# Redesigning a minibinder for a very short patch repair endonuclease

The target is a very short patch repair endonuclease from an unclassified *Mesorhizobium*.

Target sequence: MMTSRSEAMDAGVSARMRKQRVADTQAETLVRTALFAVGIRYRKHWPVPGRRRRTIDIAMPGRKLAIFIDGCFWHGCEVHKTVPRSNEAWWRAKLDENRRRDHETTELLVGQGWKVLRFWEHDRSSEVVAAVIRSISEMDAYNG

Starting binder sequence: MSLADEFKSIFDSPEEAKKVAATAFDNVMEDIKDGNYDKEVSLNLIKILLALNGGDEEKADELFEKLKKQ

Predicted complex (target, then binder):
């Protein structure tokens, strides 16, 4: 039956979307856990100035440091991106829109004086944390 | 790779990871008492401490709820 096959494809897409969101949350949460553990203060999901519907995953507003942990599916990672075959045109447009928004958000923040670090969920958490700590040290030394 | 293993990989040694986690847990307890805490981070640190000390990670939610009641 056509309806049953279509519903199965939609359910498969929905399941993958839920799995990808869970992975993004876990990667971001692990980075936040490590930063908290070493005593680095931050705000989570901080509104982008001038775009209140957009948020910075991990923000240090006093330093103007913005950190994004991008999910491979939703943000079009070159290594892991997979376009669902059901409604492929819609999904490609959605992913392209997300990439455009990512670029626009970075440009906006940089234009406002923020340093922006973007990482993928597949990046090693130890390397992400080290990069953030190094950036903070560089910023503090320059301003000191 | 378990949560505790990923956490340990950030530090130079398992001993350092344990010390950092223990100190961070003190801060978690203070944040919970203040009502200004990151739930996901708090649960992660509890799970990490339980794992590093041979405890049952599945008890993290129960311990978190007990801490909120104090």

Every structure and every change in binding described here is computed by a model, not measured in a lab.

1. Do p.Glu6Lys and p.Ala24Gly, made together, do anything to binding at all? Result: Yes, they are predicted to strengthen it, and both are carried forward. Position 6 is on the binder's helix 1, where lysine keeps glutamate's contact with target Leu30. Position 24 is on helix 2, where alanine rests against target Phe36 and Ala37 and glycine only grazes them. The gains appear at an unedited residue: binder Ile10 now also meets target Leu30, Ala34 and Ser125. That extra nonpolar contact may be what helps, but the pair can't be separated.

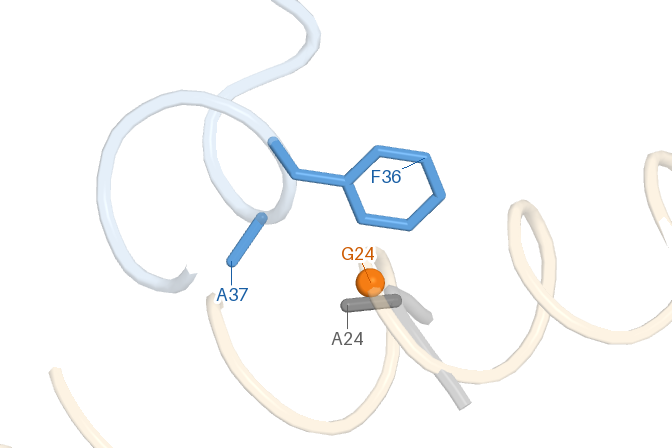
Close-up of p.Ala24Gly beside target Phe36 and Ala37, with the old side chain in gray, the new one in orange and the target's residues in blue. Only one of the repeated predictions is pictured each time, with dashes for its possible hydrogen bonds; the discussion ignores those that don't recur across predictions.

2. After p.Ser9Thr, p.Asn27His, p.Asp31Asn and p.Asn44Asp, how well does this binder bind? Result: Probably far less well than before, so the incumbent stays. In the incumbent, Ser9 on helix 1 makes only slight contact with target Ser126. On helix 2, Asn27 and Asp31 both lie against target Phe36, and Asp31 also forms a salt bridge with target Arg41. On helix 3, Asn44 hydrogen-bonds to target Thr33. The variant's modelled complex is too uncertain to show new contacts. One plausible factor is that asparagine at 31 has no charge to offer Arg41, though any of the four edits could be responsible.

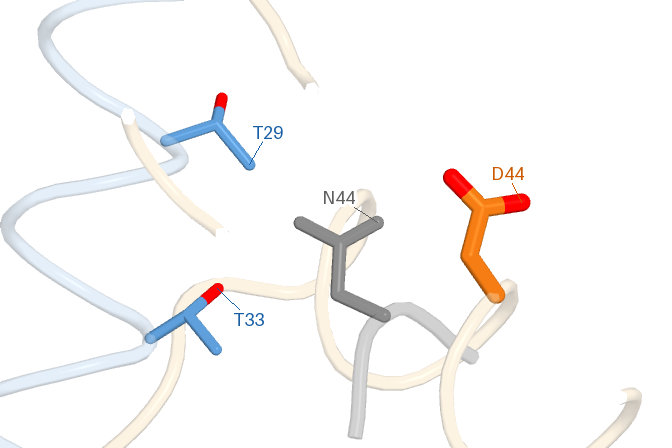
Close-up of p.Asn44Asp near target Thr29 and Thr33, with the variant laid onto the earlier design's pose.

3. Does combining p.Val28His, p.Asn36Phe, p.Asp38Glu and p.Val41Arg reduce binding to the target? Result: Yes, the model expects a large reduction, and the incumbent is kept. Val28 on helix 2 sits against target Phe36. Binder Asn36, in a loop, has no lasting contact. Asp38, in the same loop, forms salt bridges with target Arg32 and Lys44. Val41 on helix 3 touches target Arg32, Thr33 and Phe36. None of the replacements can be placed reliably. A charged side chain at 41 may suit the nonpolar contact with Phe36 poorly, but the four edits are not tested apart.

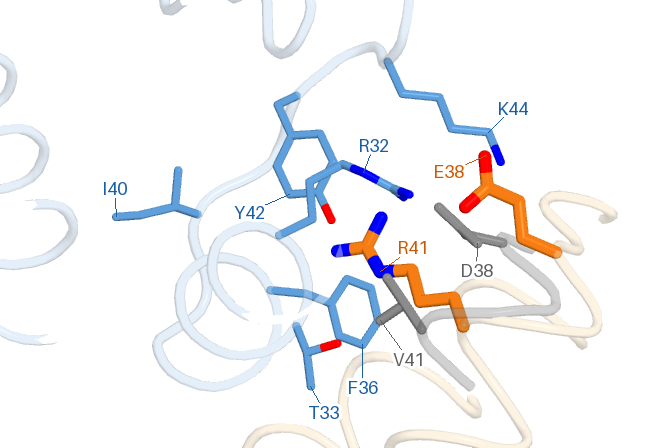
Close-up of p.Val41Arg and p.Asp38Glu near target Arg32, Thr33, Phe36, Ile40, Tyr42 and Lys44, with the variant laid onto the earlier design's pose.

4. Does the set p.Leu3Phe, p.Phe7Leu, p.Asn27Leu and p.Val41Lys leave binding intact? Result: No, it is predicted to impair binding badly, and nothing is carried forward. Leu3 and Phe7 are on helix 1. The first brushes target Leu30, while the second fills space against target Thr33 and Ala37. Asn27 lies on target Phe36, and Val41 meets Arg32, Thr33 and Phe36. The variant yields no trustworthy interface to compare. Leucine at 7 is smaller than phenylalanine and lacks its ring, which may cost contact, but the blame can't be assigned to one edit.

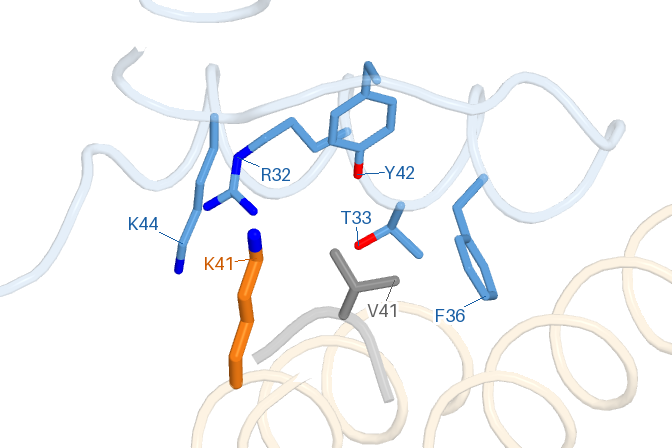
Close-up of p.Val41Lys near target Arg32, Thr33, Phe36, Tyr42 and Lys44, with the variant laid onto the earlier design's pose.

5. Do p.Lys6Arg and p.Glu40Pro do anything to binding at all? Result: Yes, together they are predicted to weaken it, and the incumbent stands. Arginine at 6 still lies on target Leu30, much as lysine does. The clearer change is on helix 3, where Glu40 has a salt bridge with target Arg32 and proline makes only faint contact with Thr29 and Arg32. Elsewhere, binder Asp38 picks up a hydrogen bond to target Tyr42, while binder Val20 loses its contact with target Val38. The likeliest cost is the missing negative charge near Arg32.

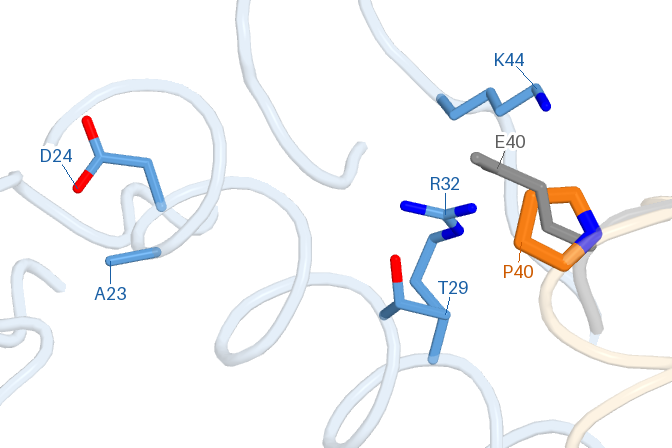
Close-up of p.Glu40Pro near target Ala23, Asp24, Thr29, Arg32 and Lys44.

6. After p.Ile10Asp, p.Thr23Asp, p.Asp31Ala and p.Glu40Ser, how well does this binder bind? Result: Probably much less well than before, so none of the four is kept. Ile10 on helix 1 is the incumbent's busiest nonpolar residue, touching target Leu30, Ala34, Ser125, Ser126 and Val129. Thr23 on helix 2 has slight contact with target Ala37. Asp31 and Glu40 form salt bridges with target Arg41 and Arg32. The model doesn't settle on a dependable arrangement for the variant. Aspartate at 10 would put a charge into a largely nonpolar patch, a probable problem, though two salt bridges are also at stake.

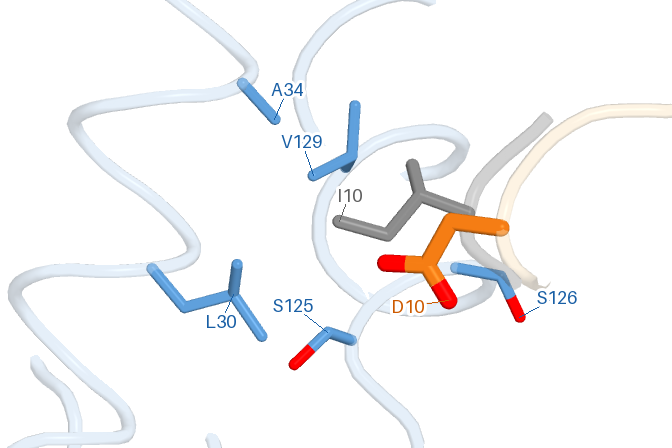
Close-up of p.Ile10Asp near target Leu30, Ala34, Ser125, Ser126 and Val129, with the variant laid onto the earlier design's pose.

7. Does pairing p.Gly24Trp with p.Val41Thr reduce binding to the target? Result: Yes, and the predicted drop is large, so the incumbent is unchanged. Gly24 on helix 2 is only just in reach of target Phe36 and Ala37. Val41 on helix 3 is in full contact with target Arg32, Thr33 and Phe36. The variant's interface can't be read with any confidence. Tryptophan is far larger than glycine, so it may not fit in so close a space, but threonine's more polar side chain at 41 could also contribute.

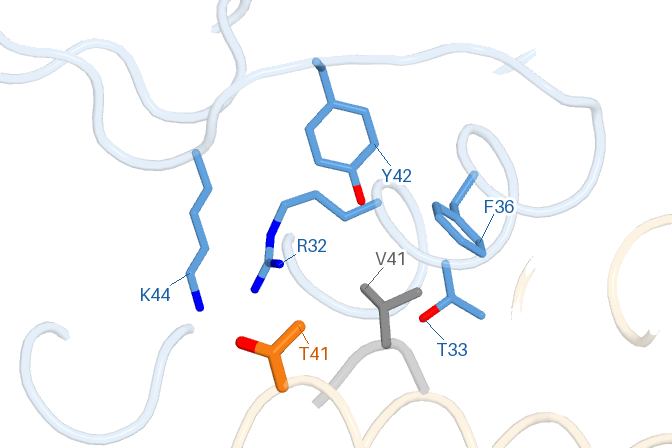
Close-up of p.Val41Thr near target Arg32, Thr33, Phe36, Tyr42 and Lys44, with the variant laid onto the earlier design's pose.

8. Does the combination of p.Ile10Ala and p.Asn36Asp leave binding intact? Result: No, it is expected to impair binding severely, and the incumbent remains. Here the contacts can be followed. Ile10 reaches target Leu30, Ala34, Ser125, Ser126 and Val129, whereas alanine keeps only Val129. Binder position 36, in the loop, has no lasting contact with the target either before or after. The smaller alanine probably leaves much of that nonpolar patch uncovered. This points towards position 10, without strictly clearing the loop edit.

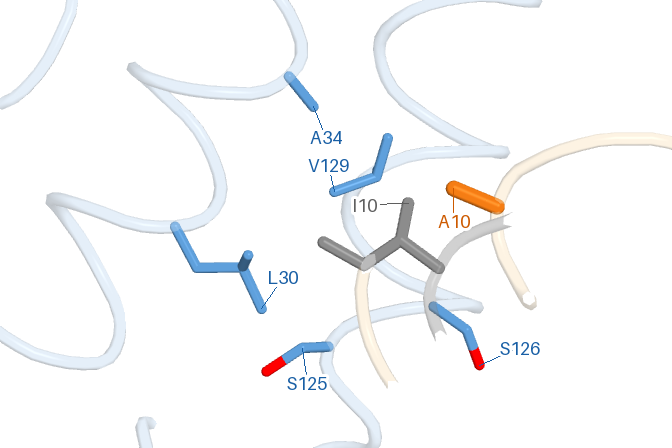
Close-up of p.Ile10Ala near target Leu30, Ala34, Ser125, Ser126 and Val129.

9. Do p.Val28Ile and p.Asn36Gln do anything to binding at all? Result: Yes, they are predicted to weaken it greatly, and neither is adopted. Val28 on helix 2 lies against target Phe36, and isoleucine is a close nonpolar relative, only slightly larger. Binder Asn36 has no lasting target contact to lose, and glutamine is similar in character. The variant's pose is not reliable, so the contacts don't explain why two such mild edits should cost so much.

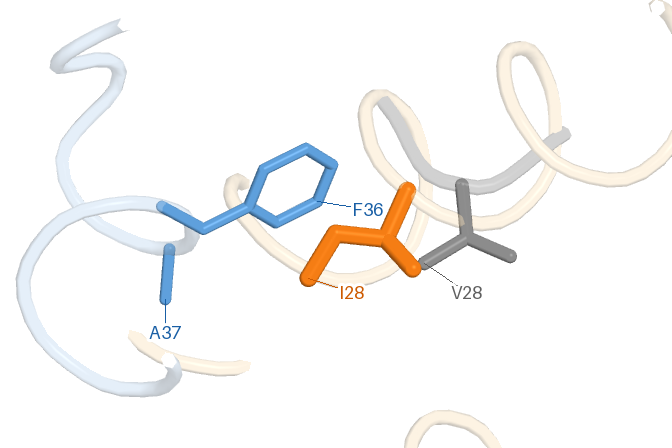
Close-up of p.Val28Ile near target Phe36 and Ala37, with the variant laid onto the earlier design's pose.

10. After p.Lys6Glu, p.Glu16Asn, p.Asn27Arg and p.Glu40Asp, how well does this binder bind? Result: Probably far less well than before, and the incumbent holds its place. Lys6 lies on target Leu30, and the edit restores the starting design's glutamate. Glu16 on helix 2 has no lasting contact. Asn27 covers part of target Phe36, and Glu40 holds its salt bridge with target Arg32. No believable new interface emerges, so the contacts can't say which edit, or which combination, does the damage.

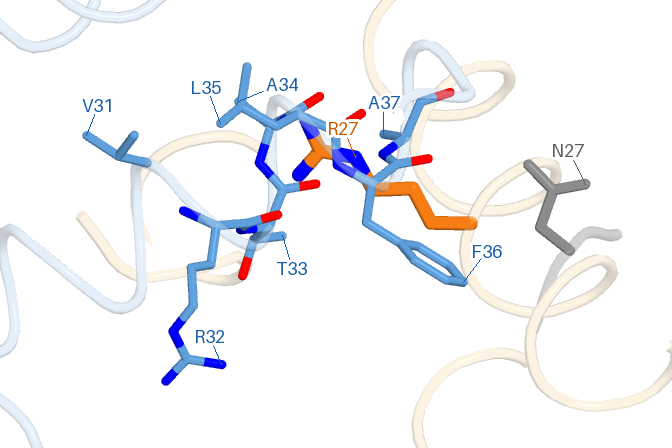
Close-up of p.Asn27Arg near target Val31, Arg32, Thr33, Ala34, Leu35, Phe36 and Ala37, with the variant laid onto the earlier design's pose.

11. Does making p.Asn27Leu and p.Val41Met together reduce binding to the target? Result: Yes, a plain reduction is predicted, and the incumbent stays. Both new side chains keep the old contacts: leucine lies on target Phe36, and methionine meets Arg32, Thr33 and Phe36. The losses are elsewhere. Binder Ile10 no longer meets target Ala34, Asp31 leaves Phe36, and Asp38 gives up its salt bridge with Arg32. Losing that charge pairing may explain part of the decline, but the two edits can't be told apart.

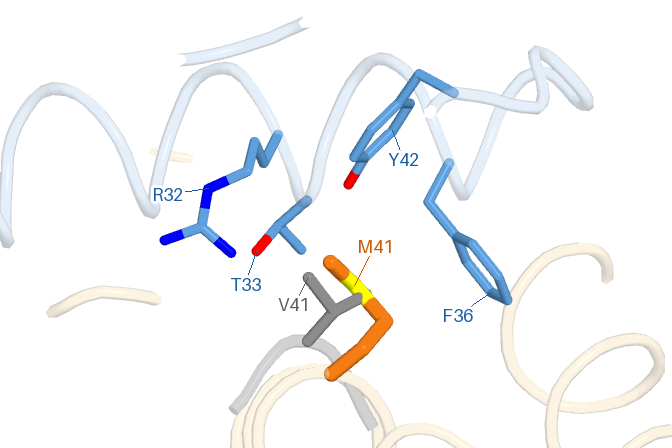
Close-up of p.Val41Met near target Arg32, Thr33, Phe36 and Tyr42.

12. Does the group p.Val28Met, p.Glu40Asp, p.Val41Glu and p.Leu45Tyr leave binding intact? Result: No, the model predicts a heavy loss, and all four are dropped. Val28, Val41 and Leu45 all press against target Phe36, with the latter two also touching Thr33, while Glu40 pairs with target Arg32. The variant's contacts can't be trusted. Glutamate at 41 brings a charge to the nonpolar surface of Phe36, a possible weakness, but this variant doesn't isolate it.

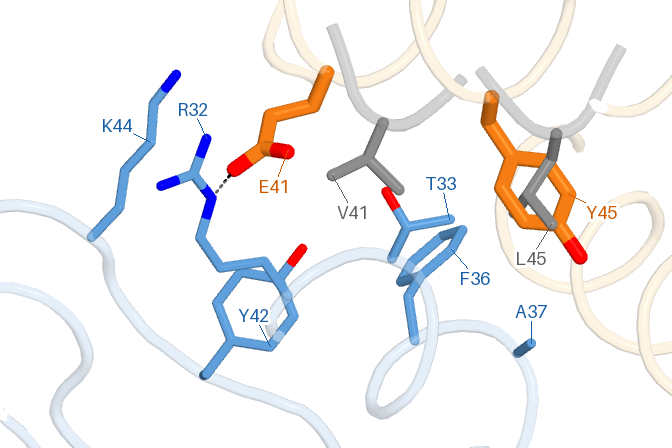
Close-up of p.Val41Glu and p.Leu45Tyr near target Arg32, Thr33, Phe36, Ala37, Tyr42 and Lys44.

13. Do p.Leu3Lys, p.Val20Thr, p.Val28Ala and p.Asp38Asn do anything to binding at all? Result: Yes, they are predicted to weaken it sharply, so the incumbent is untouched. Leu3 grazes target Leu30, Val20 on helix 2 meets Ala37 and Val38, and Val28 lies on Phe36. In the loop, Asp38 forms salt bridges with target Arg32 and Lys44. No clear picture of the new interface is available. Asparagine lacks the negative charge those two target residues pair with, one likely cost among four changes.

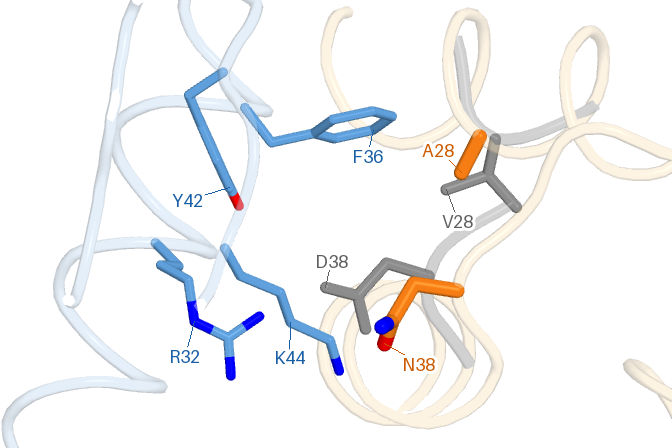
Close-up of p.Asp38Asn and p.Val28Ala near target Arg32, Phe36, Tyr42 and Lys44, with the variant laid onto the earlier design's pose.

14. After p.Ser9Asp, p.Asn27Arg, p.Val28Met and p.Leu45Met, how well does this binder bind? Result: Probably better than before, and all four edits join the incumbent. Arginine at 27 still covers target Phe36, and its side chain now hydrogen-bonds to the backbone of Phe36 and Ile40. Methionine at 28 keeps the Phe36 contact, and methionine at 45 adds Ala37 to Thr33 and Phe36. Aspartate at 9 stays at the edge of Ser126, while Asp31 loses its contact with Phe36. Arginine's new hydrogen bonds may help, yet p.Asn27Arg and p.Val28Met each appeared earlier in a failing group, so the company matters.

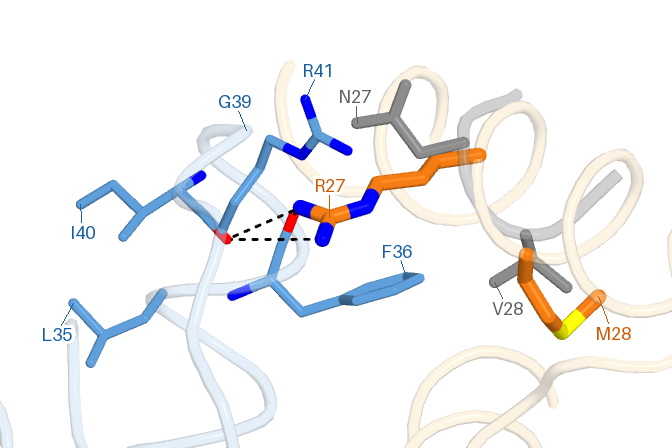
Close-up of p.Asn27Arg and p.Val28Met near target Leu35, Phe36, Gly39, Ile40 and Arg41.

15. Does the set p.Leu3Ile, p.Phe7Ile, p.Phe11Glu and p.Asn44Tyr reduce binding to the target? Result: Yes, by a wide margin according to the model, and the incumbent is retained. Three edits are on helix 1, where Leu3 skims target Leu30, Phe7 lies on Ala37 and Phe11 on Val38. The fourth is on helix 3, where Asn44 hydrogen-bonds to target Thr33. The new arrangement is too unsure to interpret. Glutamate at 11 would set a charge against nonpolar Val38, a reasonable suspect, but not an isolated one.

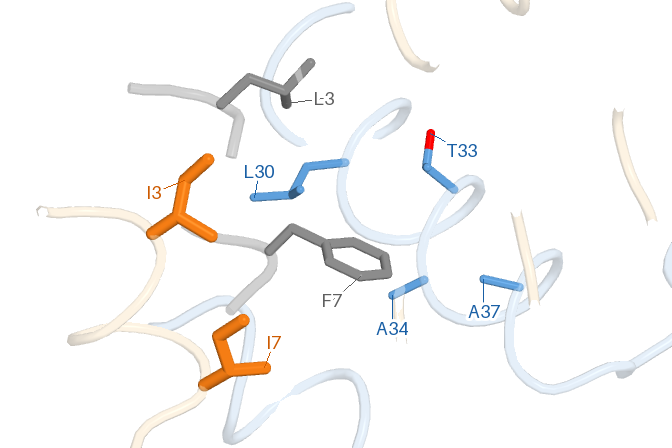
Close-up of p.Phe7Ile and p.Leu3Ile near target Leu30, Thr33, Ala34 and Ala37, with the variant laid onto the earlier design's pose.

16. Does combining p.Asp12Gly, p.Glu30Lys, p.Glu40Asp and p.Leu49Tyr leave binding intact? Result: Yes, and it is predicted to improve it, so all four are carried forward. Positions 12, 30 and 49 have no lasting target contact before or after. Aspartate at 40 gives up glutamate's salt bridge with target Arg32, keeping only light contact with Thr29 and Arg32. Elsewhere, binder Asp9 gains a salt bridge with target Arg124, Phe11 reaches Ala34, and the Arg27 side chain hydrogen-bonds to the backbone of Ala37 instead of Ile40. The new charge pairing at Arg124 may help, but no single edit earns the credit.

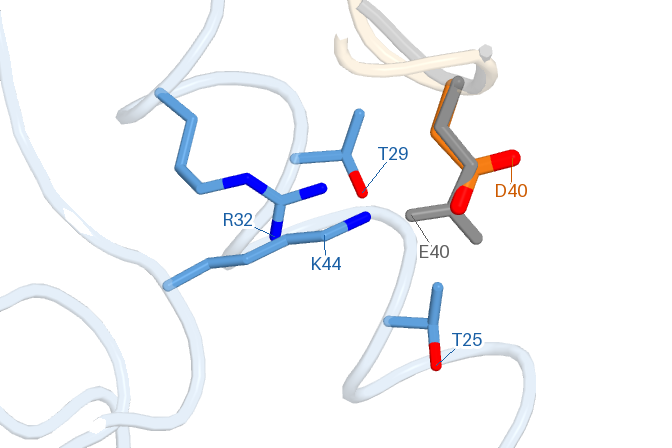
Close-up of p.Glu40Asp near target Thr25, Thr29, Arg32 and Lys44.

The last variant is the overall best, and it is predicted to bind far better than the starting design.

Final binder sequence: MSLADKFKDIFGSPEEAKKVAATGFDRMMKDIKDGNYDKDVSLNMIKIYLALNGGDEEKADELFEKLKKQ

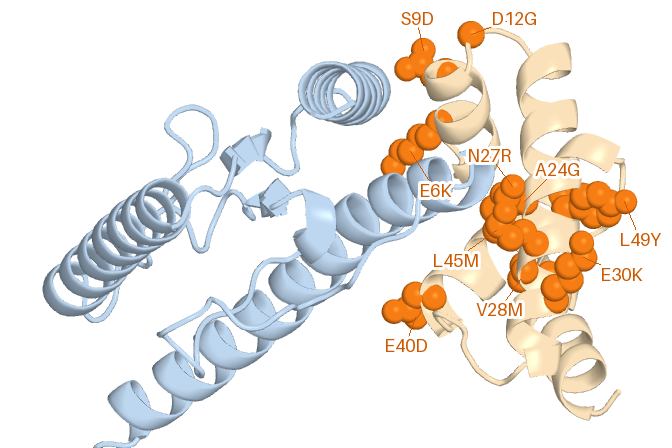
The whole final complex, with the target in pale blue, the binder in pale orange and the side chains that differ from the start as orange spheres.

What does this target want from a binder? The predictions favor a nonpolar core framed by well-placed charges. Position 10 carries much of that core and needs a bulky nonpolar side chain: isoleucine spans Leu30, Ala34 and Val129, and the variants with alanine or aspartate there both fall far behind. Phenylalanine at 7 and 11, valine at 20 and 41, and methionine at 28 and 45 cover the rest, around Phe36, Ala37 and Val38. Valine at 41 has the most consistent record, since all five replacements sit in losing variants, though always alongside other edits.

Around the core, the target's basic residues favor acids: aspartate at 38 for Arg32 and Lys44, at 31 for Arg41, and at 9 for Arg124. Position 40 is looser. Aspartate is accepted there in the best design, while proline and serine appear only in losing variants. Arginine at 27 can reach the target's backbone, and asparagine at 44 holds Thr33.

The things to avoid are charge or lost bulk at position 10, and, more tentatively, charge at 11 or 41, a large side chain at 24, and neutral replacements for the acids at 31 and 38. Most of these edits were tried only in groups, so they remain leads to test one at a time.